A glycine, the one residue with no side chain, sat in a helix at our site and left a dip among its larger neighbors. It belonged to the target, an NAD(P)H-dependent FMN reductase from Salinimicrobium, and I'd like to take you through a ranked series of variants of a 70-residue minibinder modelled against that surface. Every structure and every shift in binding you'll hear about came from computation, with nothing measured at the bench.

Here was the target sequence: MNKILAFAGSNSPTSINHQLILNVSQRISEHEVEVLKMSEMEIPMFSIVREKEGAPQVVKELYEKIRNSKSLIISVNENNRMVSAYFKNIIDWLSRIERKFLQDKKILLMSTSPGRHGGAAALEYSKFIFTRFGGVVVESFSLPQFYENFDLEKGTIKNEVFELGVVEVVTSFSQQIKE

And here was the starting binder: GYTFREAREATLAWLRFERDRAQIRYDNTARYSGGGAAALELAMLATKIRTLEAMIEAVEALDSEDDDDN

The predicted pose of the binder on its target:
Amino acid sequence: MNKILAFAGSNSPTSINHQLILNVSQRISEHEVEVLKMSEMEIPMFSIVREKEGAPQVVKELYEKIRNSKSLIISVNENNRMVSAYFKNIIDWLSRIERKFLQDKKILLMSTSPGRHGGAAALEYSKFIFTRFGGVVVESFSLPQFYENFDLEKGTIKNEVFELGVVEVVTSFSQQIKE
Amino acid sequence: GYTFREAREATLAWLRFERDRAQIRYDNTARYSGGGAAALELAMLATKIRTLEAMIEAVEALDSEDDDDN
């Protein structure tokens, strides 16, 4: 089954990274995109004790969606110069189900934040860790100052520099996953 | 139009975008490609990255002494 799985690494119902996922996903007409709203998924904290009892069904289902997708679009939020504890927990669970759970997945990696750095540290960490789990980050995009550069009512990027950048990234990503 | 501060920030945004994309190509070429063509591409990308980093540093060093007056 050939599809793109798209999600933000945030459990917030008002996730700005989810808003970026929606914007980018709507630009892709050549491929099937499944958007997950992670705020609707309650994932218990990883522990060795819980792992011995078996991975939660919601984590198993997430793993199957990843496995059945040819490529991924992932937008990560930043807490304390790292991905959120929520997203780290997802990584911890997935890596116990399958060590190379991202094997050969082509990834468009994104981040956005209210600050001027746009989640750059979380994005760098994510590129590193996704590679270790077998993924190939083929493009990335960061949107700093989310509330200044994104129109929440329209769901659109307001800044011409960032609009040009996202068009180039999405076009490149769409081309690369055809292979 | 643009204030100096706005032009500086737009320039930095574009330079960082180009640098980050070049870094992705460098890392993927280093990891997944081999041979003389890959070695040449890596050298060209390293030069591009260093040039973009130097441009970013130069633009970051600019101050707007007159931004409040203008």
């Amino acid at each position: 089954m050939n599809k793109i799985l798209a999600f933000a690494g945030s459990n917030s119902p008002t996730s700005i990274n989810h808003q970026l996922i929606l914007n980018v996903s709507q630009r892709i007409s050549e491929h099937e995109v499944e958007v997950l709203k992670m705020s609707e998924m309650e994932i218990p904290m990883f522990s060795i004790v819980r792992e011995k009892e078996g991975a939660p069904q919601v984590v198993k289902e997430l793993y199957e969606k990843i496995r059945n997708s040819k490529s991924l679009i992932i937008s990560v939020n930043e807490n304390n110069r790292m991905v959120s504890a929520y997203f780290k927990n997802i990584i911890d669970w997935l890596s116990r189900i399958e060590r190379k759970f991202l094997q050969d997945k082509k990834i468009l990696l994104m981040s956005t934040s209210p600050g001027r750095h746009g989640g750059a540290a979380a994005l760098e960490y994510s590129k590193f860790i996704f590679t270790r789990f077998g993924g190939v980050v083929v493009e990335s995009f960061s949107l700093p100052q989310f509330y200044e550069n994104f129109d929440l009512e329209k769901g659109t990027i307001k800044n011409e520099v960032f609009e040009l950048g996202v068009v180039e990234v999405v076009t490149s990503f769409s081309q690369q996953i055809k292979e | 139009g643009y204030t100096f501060r706005e032009a500086r920030e737009a320039t930095l945004a574009w330079l960082r975008f180009e640098r980050d994309r070049a870094q992705i190509r460098y890392d993927n070429t280093a990891r997944y490609s081999g041979g003389g063509a890959a070695a040449l591409e890596l050298a060209m990308l390293a030069t591009k990255i260093r040039t973009l980093e130097a441009m970013i540093e130069a633009v970051e060093a600019l101050d707007s002494e007159d931004d409040d007056d203008n």

That glycine was the target's Gly165. Its helix also carried the hydrophobic Val161, Phe162, Leu164 and Val169 and the acidic Glu168, and nearby ran a loop and strand from Val136 to Ser142. The binder laid its first helix across both. Each swap I name was made in the binder, and each candidate was compared with the current lead, meaning the best design up to that point.

We began with Arg31Leu, which was predicted to bind worse than the start. The binder's Arg31, on the first helix, had rested against the target's Thr131. Leucine kept some hydrocarbon surface but gave up length and charge. This candidate could not be placed reliably on the target, so I can't tell you which loss mattered.

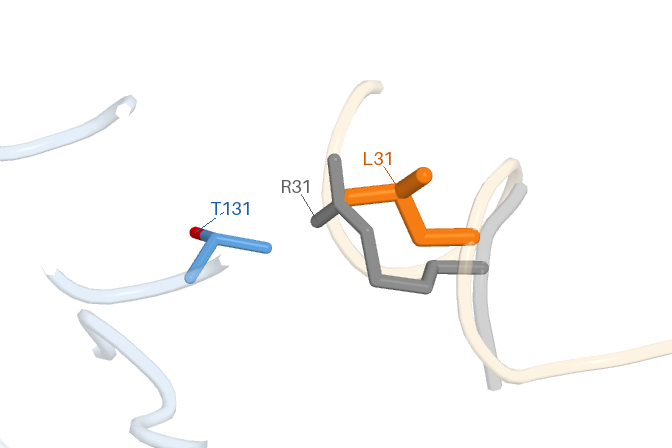
Arg31Leu is shown near the target's Thr131, with the old side chain in gray, the new one in orange and target residues in blue. Each close-up shows one of several predicted models, with close polar atoms joined by dashes; some don't hold up in repeat predictions, and the text doesn't count them.

With Phe17Ile, the modelled interaction got much weaker. The binder's Phe17, midway along the first helix, had covered the target's Gly165 and Val169, and no trustworthy arrangement emerged for the replacement. Isoleucine is hydrophobic too, but it is shorter and branches right beside the backbone, so it may have been unable to reach into the dip over the glycine.

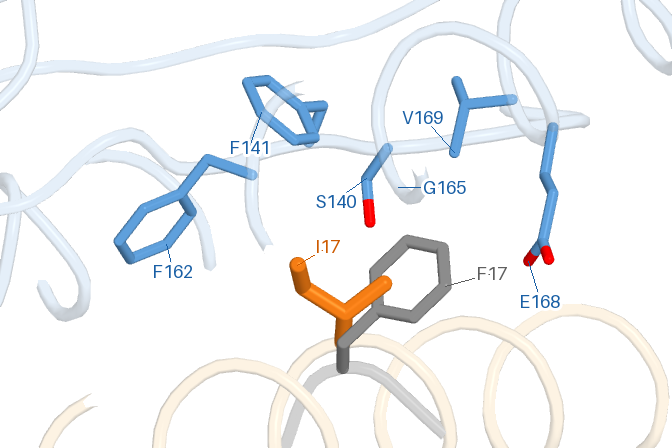
Phe17Ile appears with the target's Phe141, Gly165, Glu168 and Val169.

Phe17Ala was strongly disfavored by the calculation. Only a methyl group remained of the side chain that had lain over the target's Gly165 and Val169, and the binder's placement became uncertain. A glycine contributes little surface of its own, so the binder probably had to supply the bulk to close the gap.

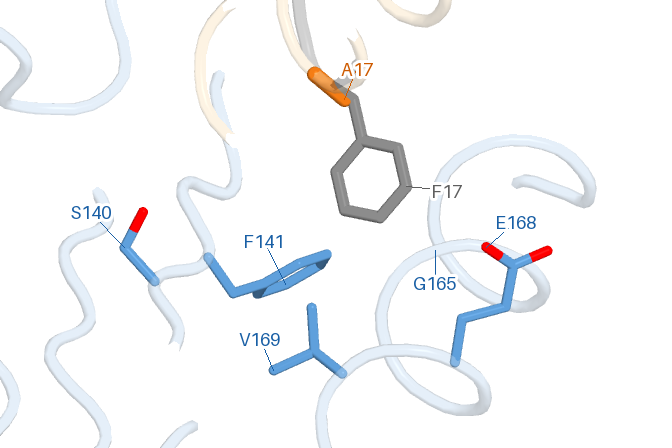
Phe17Ala is laid onto the earlier design's pose, beside the target's Phe141, Gly165 and Val169.

Next came Arg31Asn, and the modelled interaction got weaker. Where arginine had leaned on the target's Thr131, asparagine found no lasting partner. Its amide can form hydrogen bonds, but the side chain may simply have been too short to use them here.

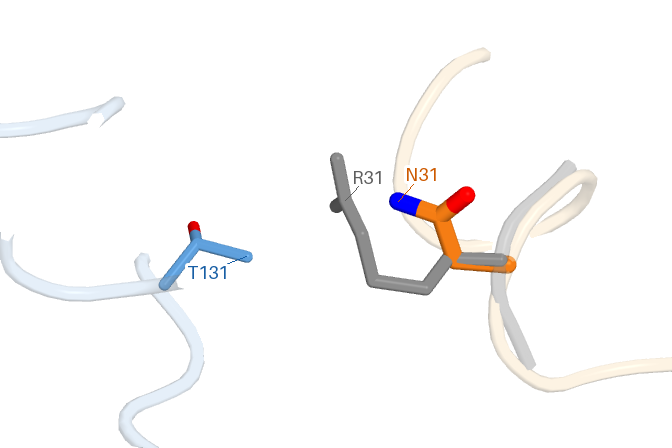
Arg31Asn is drawn with the target's Thr131.

The calculation disfavored Arg31His. A compact, mostly neutral ring replaced the flexible chain that had met the target's Thr131. The resulting complex was too uncertain to read contacts from, and the starting design remained the current lead.

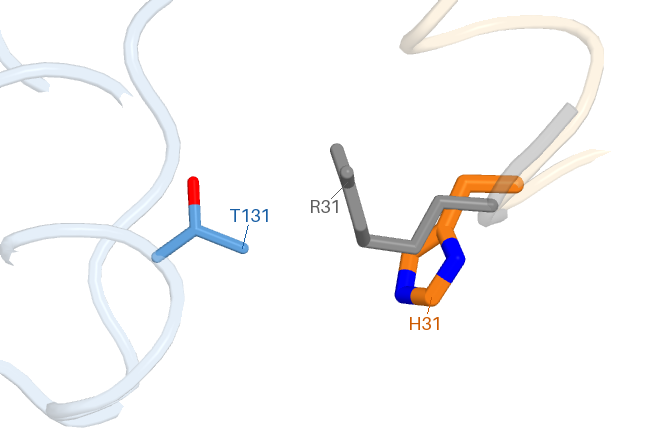
This view shows Arg31His and the target's Thr131.

Asp66Phe, over on the binder's third helix, left predicted binding about the same. Neither the aspartate nor the phenylalanine kept up any contact with the target. Going from an acid to an aromatic ring is a big chemical change, but here it apparently had nothing across the interface to act on, and it was not kept.

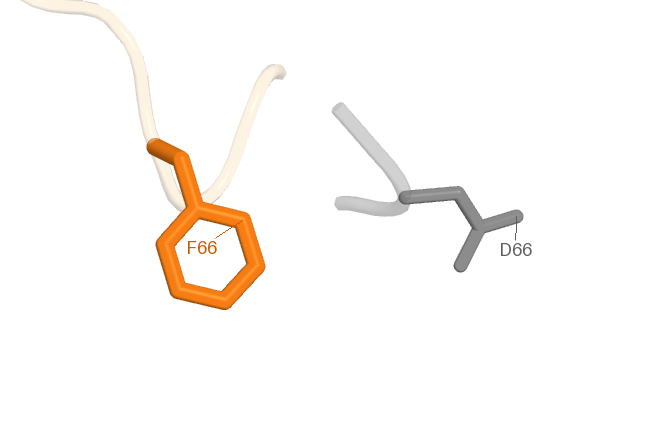
Asp66Phe is shown with the old binder laid onto the new pose and no target residue close enough to draw.

The candidate carrying Ile24Trp was predicted to bind far worse. On the first helix, the binder's Ile24 had nestled along the target's Val137, Val138, Glu139 and Ser140. The tryptophan version had no dependable pose. My inference is that the space between the binder's helix and the target's strand could not take so large and rigid a ring system.

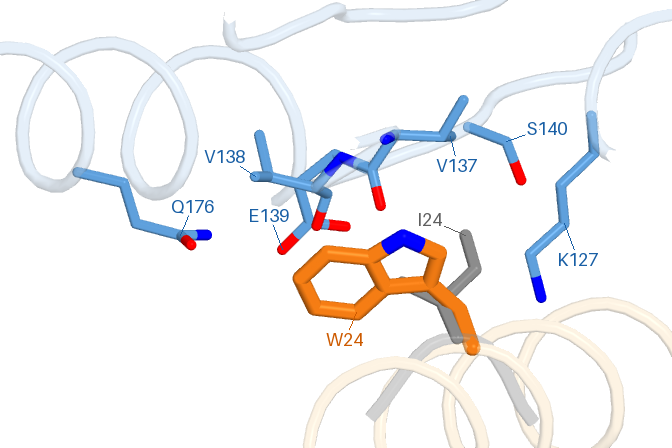
Ile24Trp is laid onto the earlier design's pose, with the target's Lys127 and Val137 through Ser140.

Ala10Leu was favored by the calculation. Early in the binder's first helix, alanine had only grazed the target's Val161, whereas leucine settled against it. The longer side chain probably buried hydrophobic surface that the methyl group had left open. This candidate became the current lead, and Leu10 was carried forward.

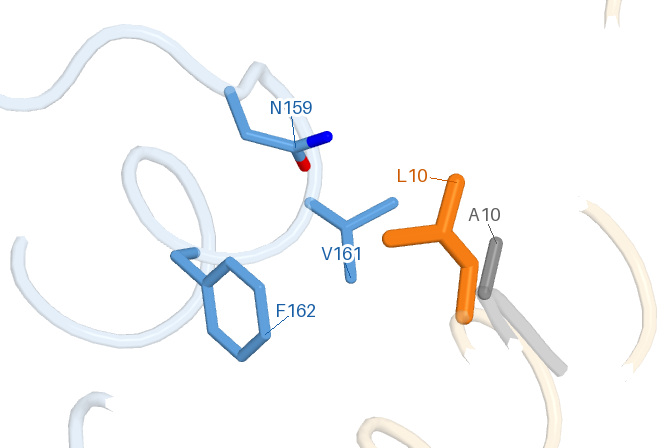
Ala10Leu appears beside the target's Asn159, Val161 and Phe162.

On that background, Arg31Tyr made the modelled interaction much weaker. The arginine's contact with the target's Thr131 disappeared, and tyrosine established nothing steady in its place. Leucine, asparagine, histidine and tyrosine had now all fallen short, which suggested a need for arginine's flexible reach, its charge, or both. The lost threonine contact alone did not explain so large a drop.

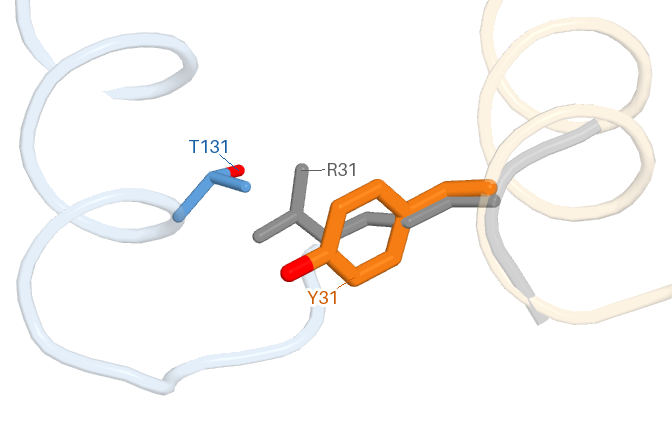
Arg31Tyr is shown with the target's Thr131.

Ala46Arg was neither favored nor disfavored. This position, on the binder's second helix, had no persistent contact with the target before or after the swap. The added positive charge seemed to find no partner there, and the current lead kept its alanine.

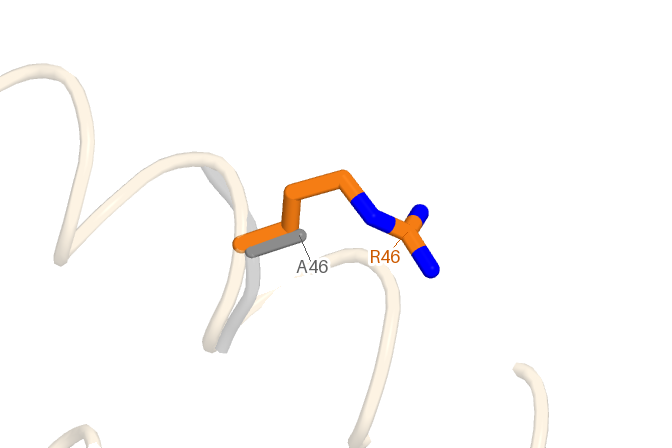
Ala46Arg is shown with no target residue near enough to be drawn.

With Glu18Gln, the design was predicted to bind better. The binder's Glu18, on the first helix, had sat close to the target's Glu168, putting negative charge next to negative charge. Glutamine, nearly the same shape but neutral, formed a hydrogen bond to that glutamate. The gain could have come from relieving the repulsion, from the new bond, or from both. Gln18 joined Leu10 in the current lead.

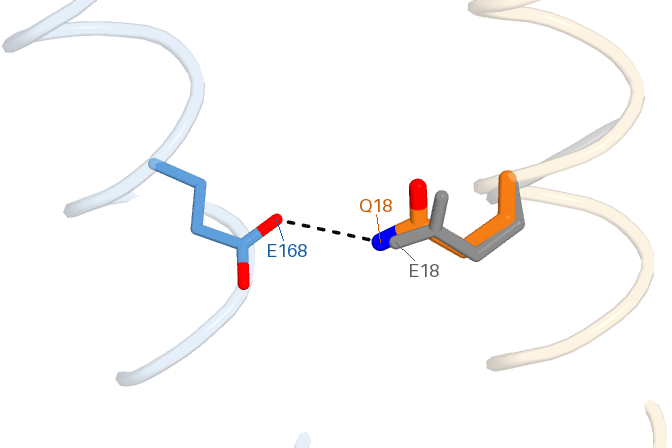
Glu18Gln is drawn opposite the target's Glu168.

The modelled interaction got weaker with Phe17Gln. In the current lead, the binder's ring touched the target's Phe141 as well as Gly165 and Val169. Glutamine still met Phe141 and made a hydrogen bond to the backbone of Gly165, but it lost Val169, and the binder's Trp14 also came away from the target's Glu168. A polar contact apparently did not repay the loss of hydrophobic cover.

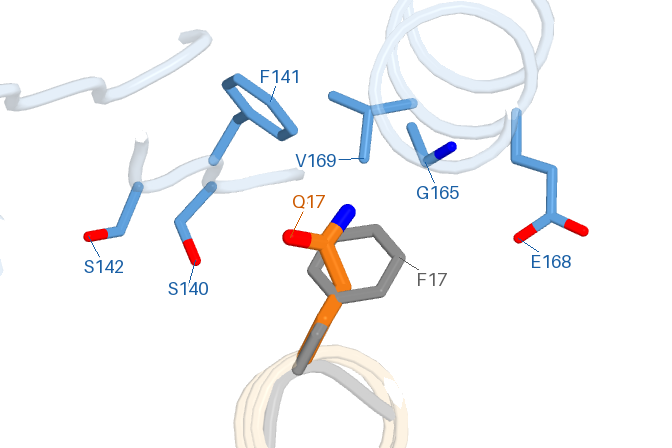
Phe17Gln appears among the target's Phe141, Gly165, Glu168 and Val169.

Arg21Lys was heavily disfavored by the calculation. From the first helix, the binder's Arg21 had formed salt bridges with the target's Glu139 and Glu168 while lying against Val169, so it linked the strand and the helix of the site. The lysine candidate could not be positioned with confidence. Notice that the charge was conserved. What probably mattered was arginine's broad guanidinium group, which can span separate carboxylates more readily than lysine's single amine.

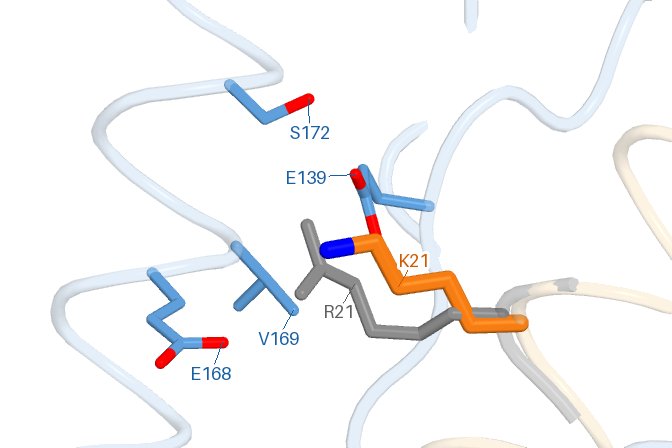
Arg21Lys is laid onto the earlier design's pose, with the target's Glu139, Glu168, Val169 and Ser172.

Asn28Ile gave a candidate that was predicted to bind worse. The binder's Asn28, further along the first helix, had made a hydrogen bond to the backbone of the target's Val137. Isoleucine exchanged that for nonpolar contact with the target's Val136 and Val138. Even among valines, an exposed backbone group needs a polar partner, and removing that partner likely cost more than the new packing returned.

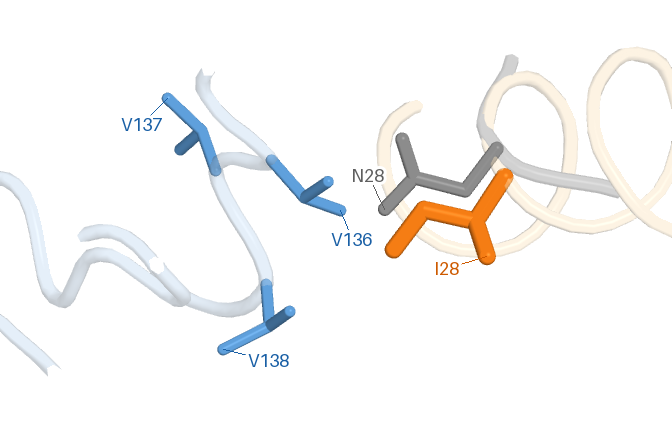
Asn28Ile is shown alongside the target's Val136, Val137 and Val138.

After Ile24Val, the modelled interaction was far weaker. Isoleucine in the current lead reached the target's Lys127 and the stretch from Val137 to Ser140, while valine, just one carbon smaller, retained only Val138. Elsewhere, the binder's Arg5 ended up near the target's Arg116, a pairing of like charges that may have added to the penalty. Taken with the tryptophan result, this suggested a close fit with little tolerance for either more bulk or less.

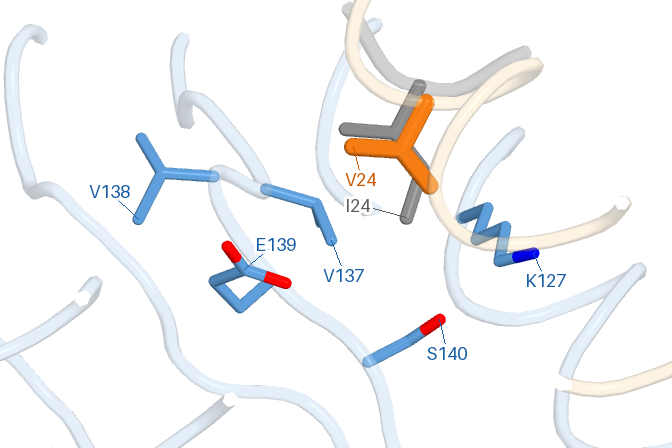
Ile24Val is drawn with the target's Lys127, Val137, Val138, Glu139 and Ser140.

Ala13Trp made the modelled interaction stronger. Alanine at this spot on the binder's first helix had touched only the target's Phe162. Tryptophan kept that contact, spread onto the target's Phe141, Pro144 and Val161, and made a hydrogen bond to the backbone of Ser142. An indole offers a wide nonpolar face with a hydrogen-bond donor on its edge, which plausibly suited a roomy hydrophobic patch bordered by backbone. Trp13 went into the current lead.

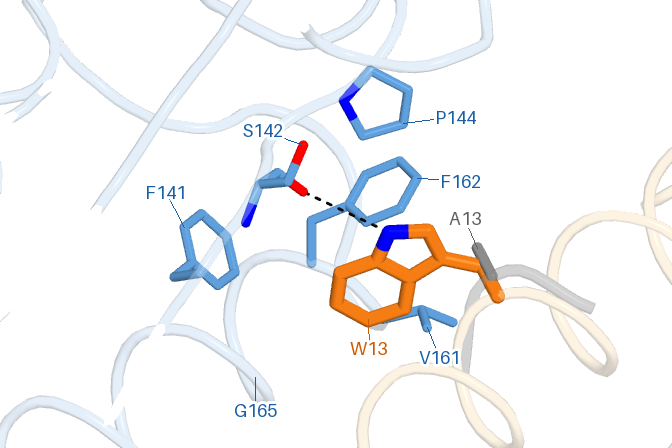
Ala13Trp appears with the target's Phe141, Ser142, Pro144, Val161 and Phe162.

Gln18Lys was predicted to bind about as well as the current lead. The hydrogen bond to the target's Glu168 became a salt bridge, while the binder's Phe17 lost touch with the target's Phe141. Those changes may have offset each other, or perhaps the main benefit at this position lay in removing the negative charge, which both residues did. Glutamine stayed.

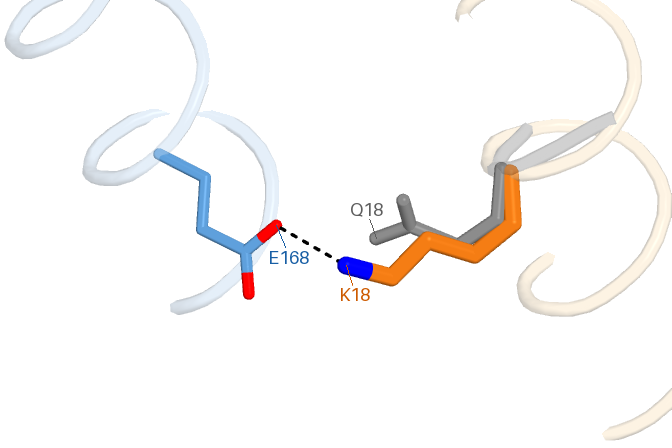
Gln18Lys is shown next to the target's Glu168.

With Phe17Leu, the modelled interaction hardly changed. Leucine met the target's Phe141, Gly165 and Val169, just as the ring had. Around it, the binder's Leu10 picked up the target's Asn159, and the binder's Trp13 and Trp14 reached the target's Gly165. In exchange, Trp13 lost the target's Phe141, and the binder's Glu9 lost a salt bridge to the target's Arg116. So aromaticity seemed dispensable. Leucine, like phenylalanine, is nonpolar and branches one carbon further out than isoleucine, which may explain why the two isomers fared so differently. The current lead kept Phe17.

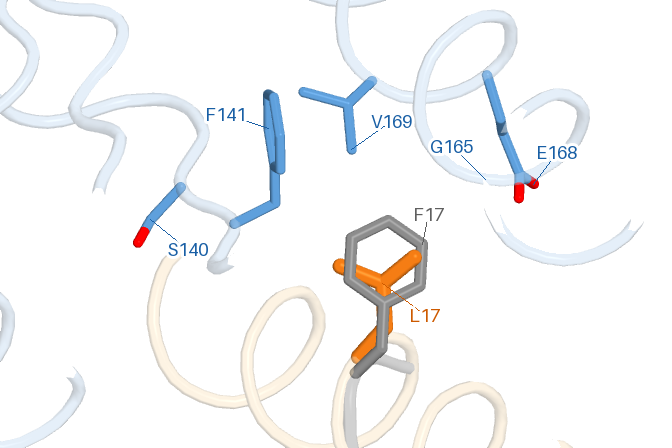
Phe17Leu is drawn among the target's Phe141, Gly165, Glu168 and Val169.

The best design overall was therefore Ala10Leu+Ala13Trp+Glu18Gln. It was predicted to bind far better than the start, and its interface was modelled with confidence.

Its sequence was: GYTFREARELTLWWLRFQRDRAQIRYDNTARYSGGGAAALELAMLATKIRTLEAMIEAVEALDSEDDDDN

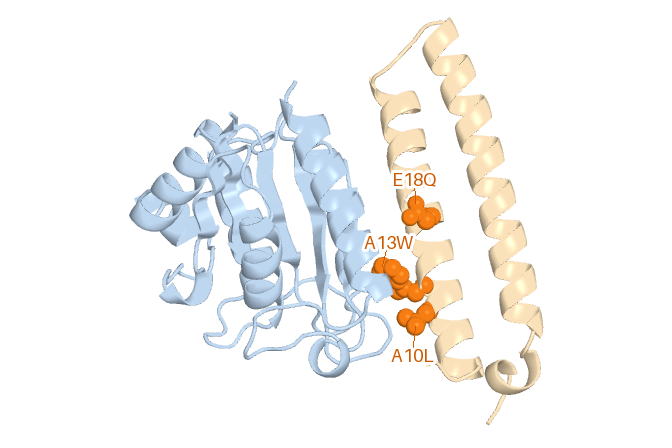
The whole final complex is shown with the target in pale blue, the binder in pale orange and the side chains that differ from the start as orange spheres.

So what did this target want from a binder? The predictions favored one helix carrying nearly the whole interface, and were indifferent to the swaps tried on the other helices. Toward the front of that helix they favored substantial hydrophobic side chains: leucine at binder position 10 against the target's Val161 and Phe162, and tryptophan at 13 extending to the target's Phe141 and Pro144. Over the target's Gly165, binder position 17 did best with phenylalanine or leucine. The binder's Trp14 and Tyr32 also lay against the target, though neither was varied.

Further along, the predictions favored glutamine or lysine at binder position 18 beside the target's Glu168, and arginine at 21 between the target's Glu139 and Glu168. They preferred isoleucine at binder position 24 along the strand, asparagine at 28 for the backbone of the target's Val137, and arginine at 31 by the target's Thr131.

What they disfavored in the binder was an acid at 18, a tiny, polar or beta-branched residue at 17, a bulky ring at 24, the exchange of a backbone hydrogen bond for nonpolar contact at 28, and every replacement tried at 31. And do be wary of swaps that look conservative, because lysine for arginine at 21 and valine for isoleucine at 24 each brought a large predicted loss.